The target is a lysozyme from Burkholderiaceae.

Target sequence: MGSDPGIDPTDGADPSSDSSGGFDIASIFGGAFGGGGNMQLSDAGLQAIADREGFSATPYWDHKGYSIGYGHLMTLGENYTSVTQDQARALLLQDAAIAVRAVNSSVSVSLTQNQFDALVSFAYNVGVGAFKSSTLVKLLNQGDYADVGAQLARWNQASGAVSAALVARRQSEAQQFYA

Starting minibinder: GFTIETLRSMIARTERGLAELKAEYQRLTQASDDGDRTTASARHDRIAQLKWFIRNAKRQLTSLRRQLEAAQ

Co-folded model of the target and the binder:
């Protein structure tokens, strides 16, 4: 399943120009702004996203648009006919950074590294906008860590039907969250 | 850049995908609320996601059509 970095491509915004991610005011003021942390995706977390997305050297349809590489949703003006694995990892790093910022700004409770990485994988897959407004994040911010697995499991549909691939992905992300 | 044949194929697939996304959006926005807050919450989450997917598919379609025009 491809990524959705949460930037609305129809508004003409350049995904690389996300102003909320370019400067971390919270580090200056000791976290006084919303969001509880300034965590980074671990190498294992990045690899887990790459494994879950799989690699494609050429564009493919992923039910929400054309993607390439490790689930990079192609933006306006991109015309990649092919990418190498190195190029795909660079795109994944850029896309994941947007999901990292979304988790840091939306989740106000403490997270272990495994919990953080799992949520980044989820936000990457479903889109940062959907992640930020999700019931999962609302309940987690109330301290309900135990319900995260059940909330992840609800995000299992493609094209109006339950997708076995999404079911498996949500289970993998839950295992990571509770590891 | 993409060839004309590839652009036509991608446009056709994007048109089909957009129609599928719009059909799901229409079905979910017309669904009855049965009083189950969990189901209603999941439906609202999906509706928000579909709005973004539809906007993205429309942008990709516009971009592909412009590329096809430039190649002809």
């Amino acid at each position: 399943m491809g990524s959705d970095p949460g930037i609305d491509p129809t508004d003409g915004a350049d995904p690389s120009s996300d102003s909320s991610g370019g400067f971390d005011i919270a580090s200056i003021f000791g976290g006084a702004f919303g969001g509880g942390g300034n965590m980074q995706l671990s190498d294992a977390g990045l690899q887990a996203i790459a494994d879950r997305e799989g690699f494609s050297a050429t564009p493919y349809w992923d039910h929400k648009g054309y993607s390439i590489g490790y689930g990079h949703l192609m933006t306006l003006g991109e015309n990649y006919t092919s990418v190498t694995q190195d190029q795909a990892r660079a795109l994944l790093l850029q896309d994941a950074a947007i999901a990292v910022r979304a988790v840091n700004s939306s989740v106000s409770v403490s997270l272990t590294q495994n919990q953080f990485d799992a949520l980044v994988s989820f936000a990457y897959n479903v889109g940062v906008g959907a992640f930020k407004s999700s019931t999962l994040v609302k309940l987690l911010n109330q301290g309900d860590y135990a319900d995260v697995g059940a909330q992840l499991a609800r995000w299992n549909q493609a094209s109006g039907a339950v997708s076995a691939a999404l079911v498996a992905r949500r289970q993998s992300e839950a295992q990571q969250f509770y590891a | 850049g993409f060839t004309i044949e590839t652009l036509r194929s991608m446009i056709a697939r994007t048109e089909r995908g957009l129609a599928e996304l719009k059909a799901e959006y229409q079905r979910l926005t017309q669904a009855s609320d049965d009083g189950d807050r969990t189901t209603a919450s999941a439906r609202h989450d999906r509706i928000a996601q579909l709005k973004w997917f539809i906007r993205n598919a429309k942008r990709q379609l516009t971009s592909l059509r412009r590329q096809l025009e430039a190649a002809q």

All structures and binding outcomes described here are computed rather than measured.

## Step 1: R13D, R55K, R59E

Versus the starting design, the first parent, the R13D/R55K/R59E variant is probably the weaker binder. Binder Asp13 hydrogen-bonds to target Tyr66 but gives up arginine's packing on Trp61. Lys55 leaves target Asp8, and Glu59 only grazes Leu76. The lost packing may outweigh the new bond.

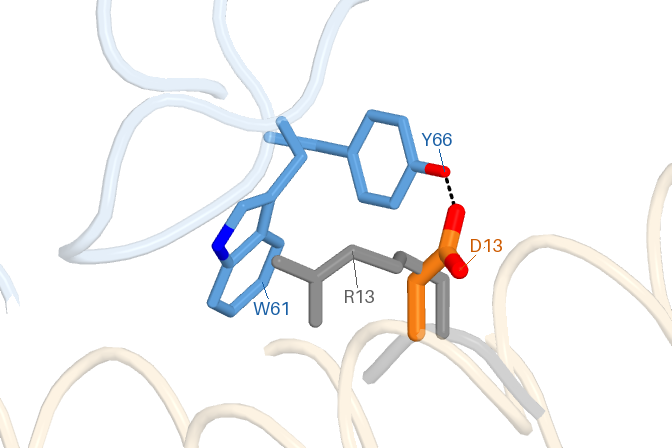
R13D beside target Trp61 and Tyr66, with the old side chain gray, the new one orange and target residues blue. Throughout, dashed lines are the polar contacts of just the one model drawn; the discussion ignores those that don't recur across predictions.

## Step 2: T14V, S41D, F53Y

With T14V, S41D and F53Y in place, predicted binding is stronger than for the parent. Binder Tyr53 keeps phenylalanine's packing on target His63 and Lys64 and adds a hydrogen bond to His63. Position 14 moves from target Trp61 to Tyr66, while Asp41 trades a hydrogen bond to Thr135 for packing. The pose also shifts, and no edit can be credited alone. This variant becomes the parent.

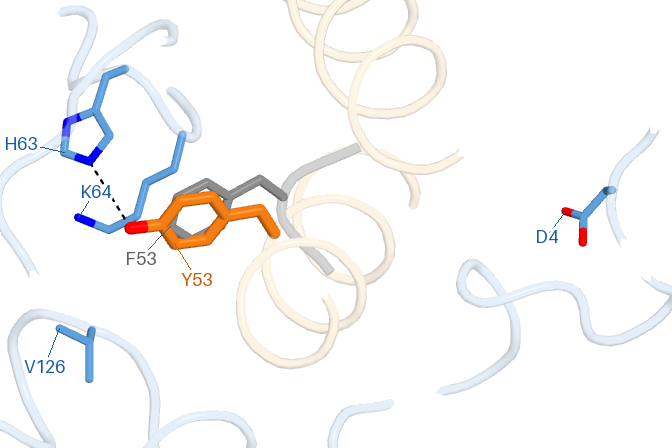
F53Y with target His63, Lys64 and Val126.

## Step 3: S9F, T38Q, D41T

Where S9F, T38Q and D41T are made, computed affinity slips. Binder Thr41 no longer rests on target Thr135, and Gln38 loses a marginal contact with Arg154. Phe9, like serine, hardly reaches target Tyr66, so its ring seems to offer little in return.

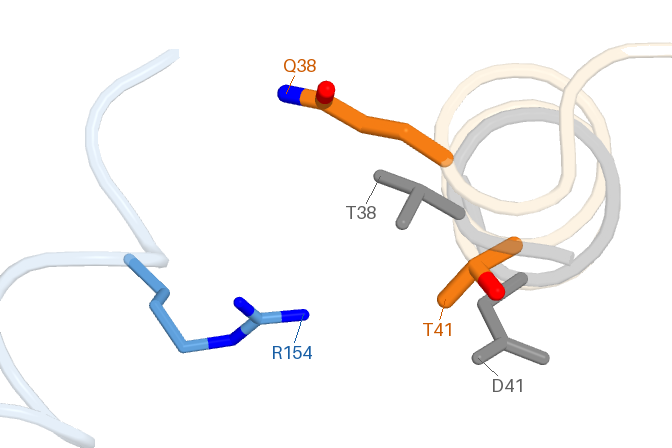
D41T and T38Q near target Arg154, with the old binder laid onto the new pose.

## Step 4: F2P, D41Q, Y53W

Versus the parent, the F2P/D41Q/Y53W variant is probably a far weaker binder. The binder's loop residue Phe2 lies against target Pro59, Met74, Asn79, Tyr80 and Thr81, whereas the compact proline retains only Thr81. Trp53 keeps its packing but loses the hydrogen bond to target His63, and Gln41 still meets Thr135. The uncovered patch plausibly contributes.

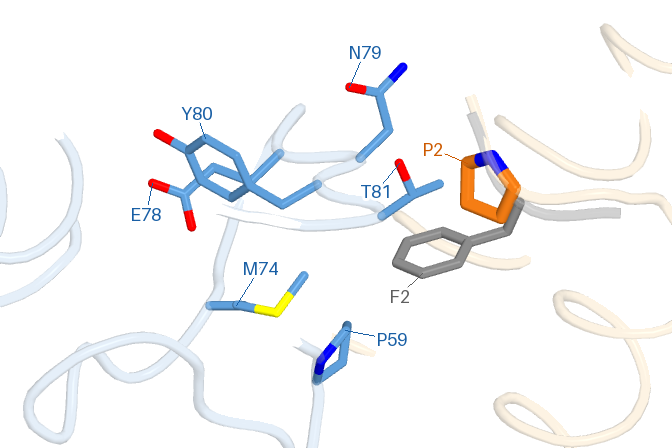
F2P with target Pro59, Met74, Asn79, Tyr80 and Thr81.

## Step 5: Q26M, D41N, R59F

With Q26M, D41N and R59F in place, modelled binding is weaker than for the parent. Binder Met26 finds target Ile7 and Asn41 stays on Thr135, but Phe59 abandons arginine's contact with Thr75 and merely brushes Leu76. Nearby binder residues Asn56 and Gln60 also lose packing, suggesting a looser local fit.

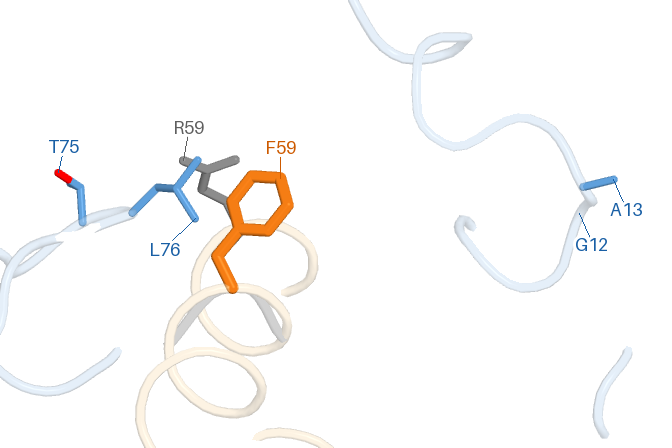
R59F near target Thr75 and Leu76.

## Step 6: R13Q, T38R, K58E

Where R13Q, T38R and K58E are made, predicted affinity is preserved. Binder Gln13 maintains the packing on target Trp61 and Tyr66. However, Arg38 brings a like charge near target Arg154, and Glu58 forfeits a salt bridge to Asp8 and a hydrogen bond to Thr10. The pose shifts, and the contacts do not explain this tolerance. The parent stays.

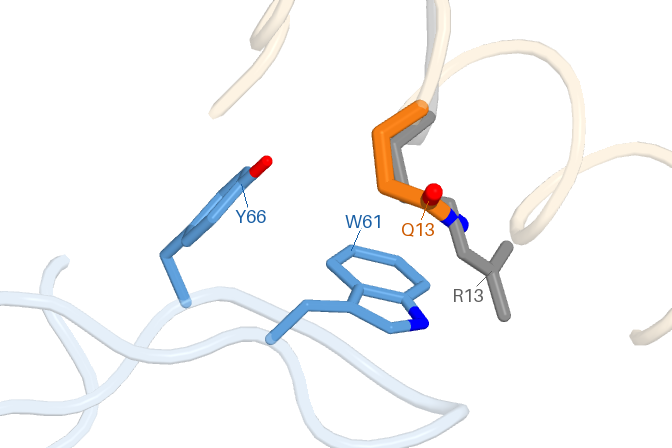
R13Q against target Trp61 and Tyr66.

## Step 7: G17I, Y53H, Q67E

Versus the parent, the G17I/Y53H/Q67E variant is probably an equally good binder. Binder His53 preserves tyrosine's contacts and adds a hydrogen bond to the backbone of target His63. Ile17 packs on target Trp61, and Glu67 hydrogen-bonds to Asn79 instead of the Glu78 backbone. Losses elsewhere, including binder Arg13's contact with target Tyr66, may offset these gains. The edits are not kept.

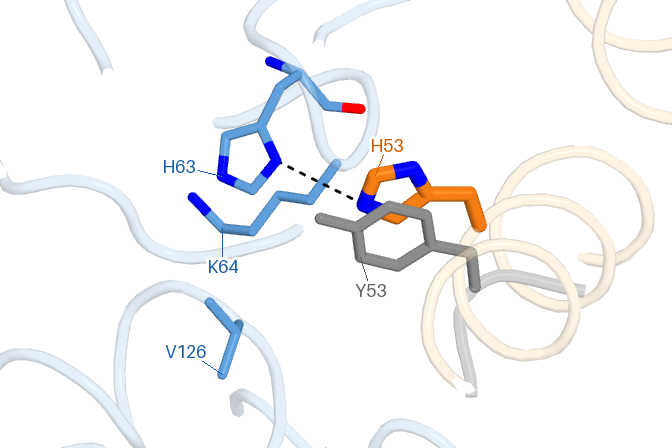
Y53H beside target His63 and Lys64.

## Step 8: G1M, D41S, Y53K, Q60E

With G1M, D41S, Y53K and Q60E in place, predicted binding is far weaker, and the binder cannot be placed reliably. In the parent, Gln60 hydrogen-bonds to the backbone of target Tyr66 and Met74, and glutamate lacks its amide donor. Lysine also removes the ring that meets target His63. Either could matter, but there are no dependable new contacts to examine.

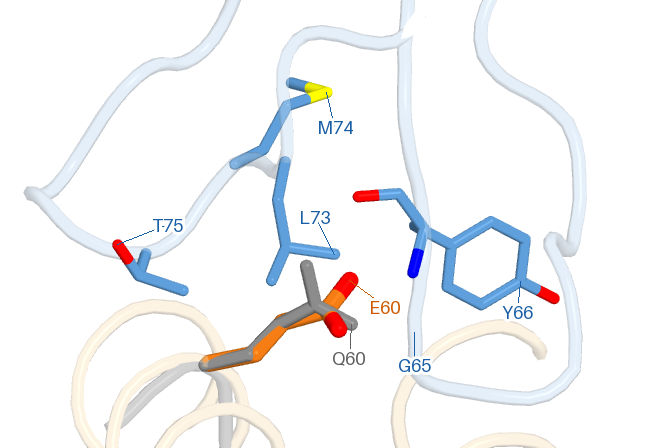
Q60E near target Gly65, Tyr66 and Met74, with the variant laid onto the earlier design's pose.

## Step 9: R46K, A48Y, R59F

Where R46K, A48Y and R59F are made, modelled affinity falls. The pose shifts, and none of the new side chains holds a lasting contact. Binder positions 46 and 48 were only marginally engaged, but position 59 again loses target Thr75, hinting that a rigid ring fits poorly there.

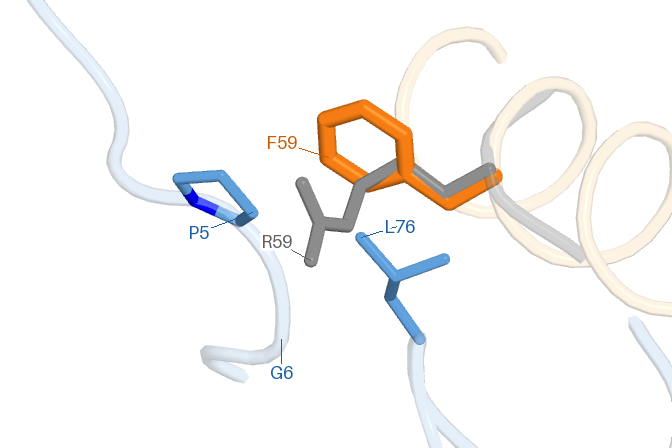
R59F near target Leu76, with the old binder laid onto the new pose.

## Step 10: M10L, R13M, W52G, I54M

Versus the parent, the M10L/R13M/W52G/I54M variant is probably a much weaker binder. Binder Gly52 loses tryptophan's packing on target Lys64, Val126 and Gly127, and glycine may also destabilize the helix. Leu10 stays on target Tyr66, Met13 keeps only Trp61, and Met54 leaves Thr10. The pose shifts and binder Phe2 loses much of its patch, so the damage appears widespread.

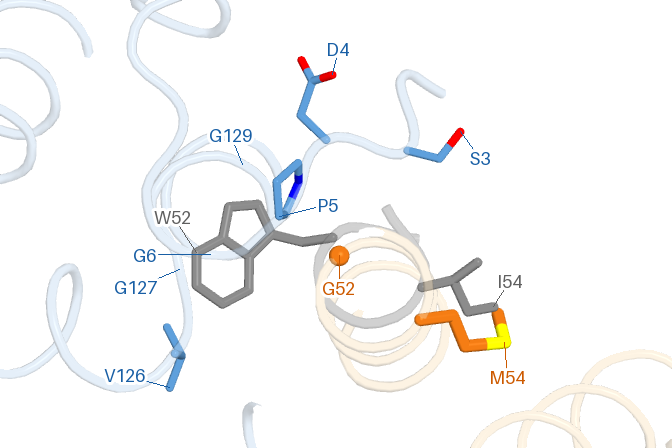
W52G and I54M with target residues including Val126 and Gly127.

## Step 11: R13K, A42E, A57L, R59I

With R13K, A42E, A57L and R59I in place, computed binding is stronger than for the parent. Binder Glu42 forms a salt bridge with target Arg154, which alanine scarcely reached. Leu57 newly packs on target Trp61, Ile59 covers Leu76 as well as Thr75, and Lys13 retains arginine's contacts. Charge pairing and added nonpolar packing may both help, and this variant becomes the parent.

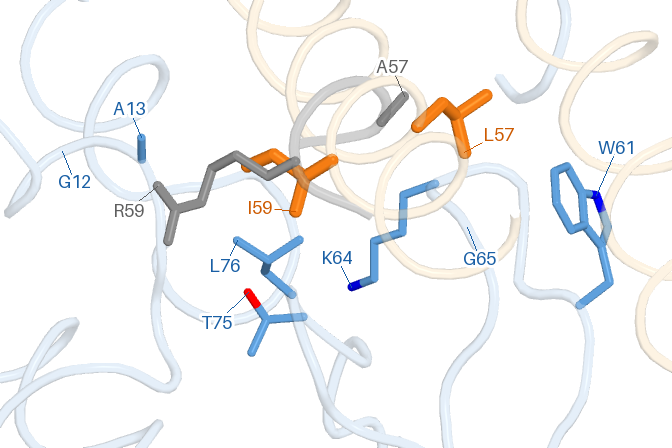
R59I and A57L with target Trp61, Thr75 and Leu76.

## Step 12: H44L, W52T, Q67R

Where H44L, W52T and Q67R are made, predicted affinity slips. Binder Leu44 cannot make histidine's hydrogen bond to the backbone of target Ser133, and Thr52 only skims Gly129 and Ala130, losing tryptophan's contacts. Arg67 keeps the bond to the target's Glu78 backbone. Binder Phe2 again loses packing, which may add to the cost.

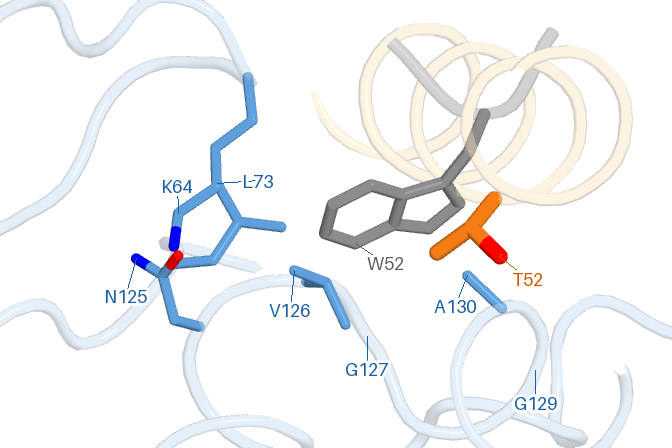
W52T near target Lys64, Val126, Gly129 and Ala130.

## Step 13: K13R, D41S, E42A, W52S

Versus the parent, the K13R/D41S/E42A/W52S variant probably binds equally well. Binder Arg13 packs as lysine does, but Ala42 loses the salt bridge to target Arg154, and both serines make only faint contact. A new salt bridge from binder Lys22 to target Asp8 may compensate. Neither Trp52 nor Glu42 therefore seems indispensable, though the parent stays.

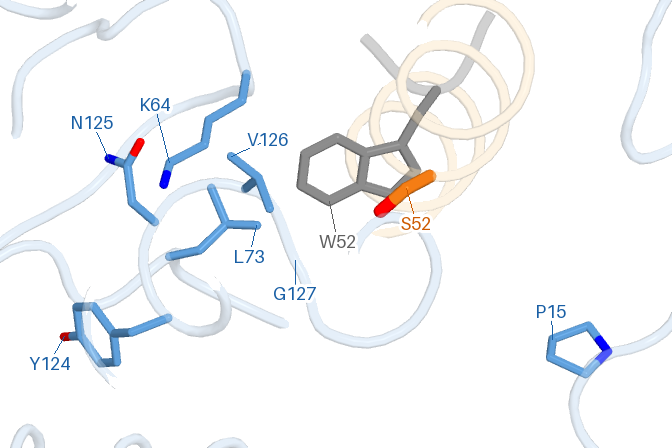
W52S near target Lys64, Val126 and Gly127.

## Step 14: V14D, D41R, R66K

With V14D, D41R and R66K in place, modelled binding is far weaker than for the parent. Binder Asp14 loses valine's packing on target Tyr66, Arg41 loosens from Thr135, and Lys66 drops a slight contact with Leu76. The salt bridge from binder Glu42 to target Arg154 also disappears. Charge beside an aromatic patch and arginine near arginine are both plausible liabilities.

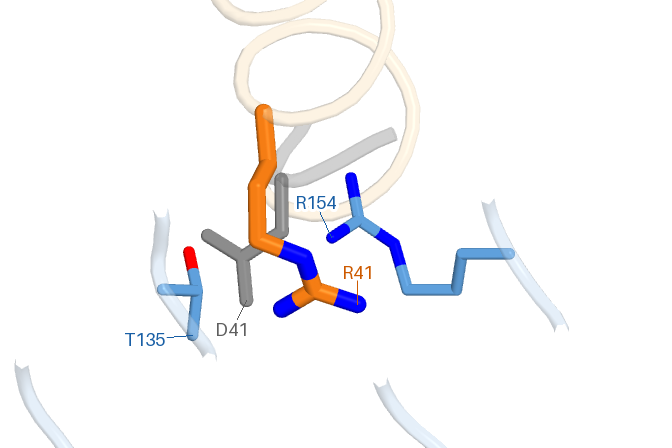
D41R near target Thr135 and Arg154.

## Step 15: L21H, Q49L, L64F

Where L21H, Q49L and L64F are made, predicted affinity climbs. Binder His21 hydrogen-bonds to the backbone of target His63, which leucine barely approached. Leu49 packs on target Val126 in addition to Trp155, and Phe64 reaches Tyr66 from a previously unengaged position. Each could contribute, and all three are kept.

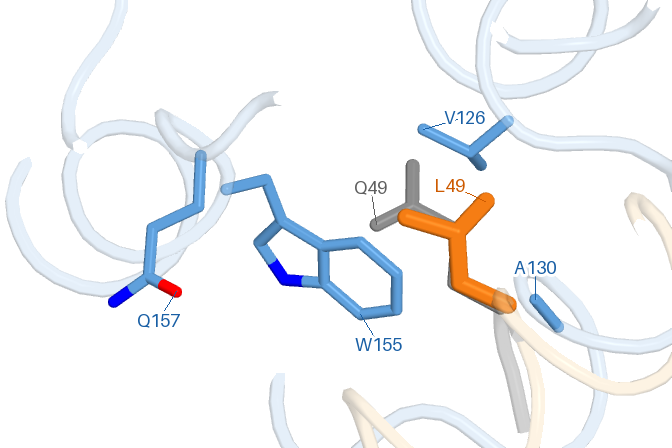
Q49L with target Val126, Ala130 and Trp155.

## What the target favors

The best design combines the edits of steps 2, 11 and 15. It is predicted to bind far more strongly than the start, with a confidently modelled interface.

Final sequence: GFTIETLRSMIAKVERGLAEHKAEYQRLTQASDDGDRTTADERHDRIALLKWYIRNLKIQLTSFRRQLEAAQ

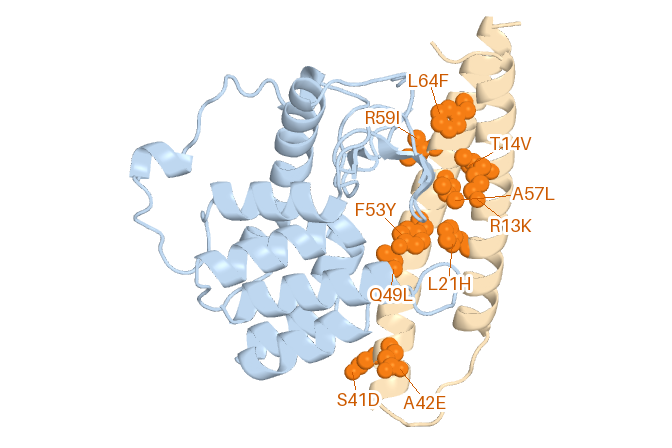
The final complex, with the target pale blue, the binder pale orange and side chains that differ from the start as orange spheres.

Because edits always come in groups, individual preferences remain inferences. The predictions favor nonpolar packing around target Trp61 and Tyr66, supplied by binder Met10, Val14, Leu57, Phe64 and the long side chain at position 13. They also favor binder Phe2 on the target's Tyr80 patch, and aliphatic side chains at binder positions 49 and 59, facing target Val126 and Leu76 respectively.

Polar contacts complete the interface. Binder Gln60 bonds to the target backbone, His21 and a polar ring at position 53 meet target His63, and the acidic Asp41, Glu42 and Asp45 face target Thr135 and Arg154. Binder Trp52 packs broadly but can be replaced in at least one setting.

The predictions argue against proline at binder position 2, aspartate at 13 or 14, arginine at 41, glycine at 52, tryptophan or lysine at 53, phenylalanine at 59, and glutamate at 59 or 60.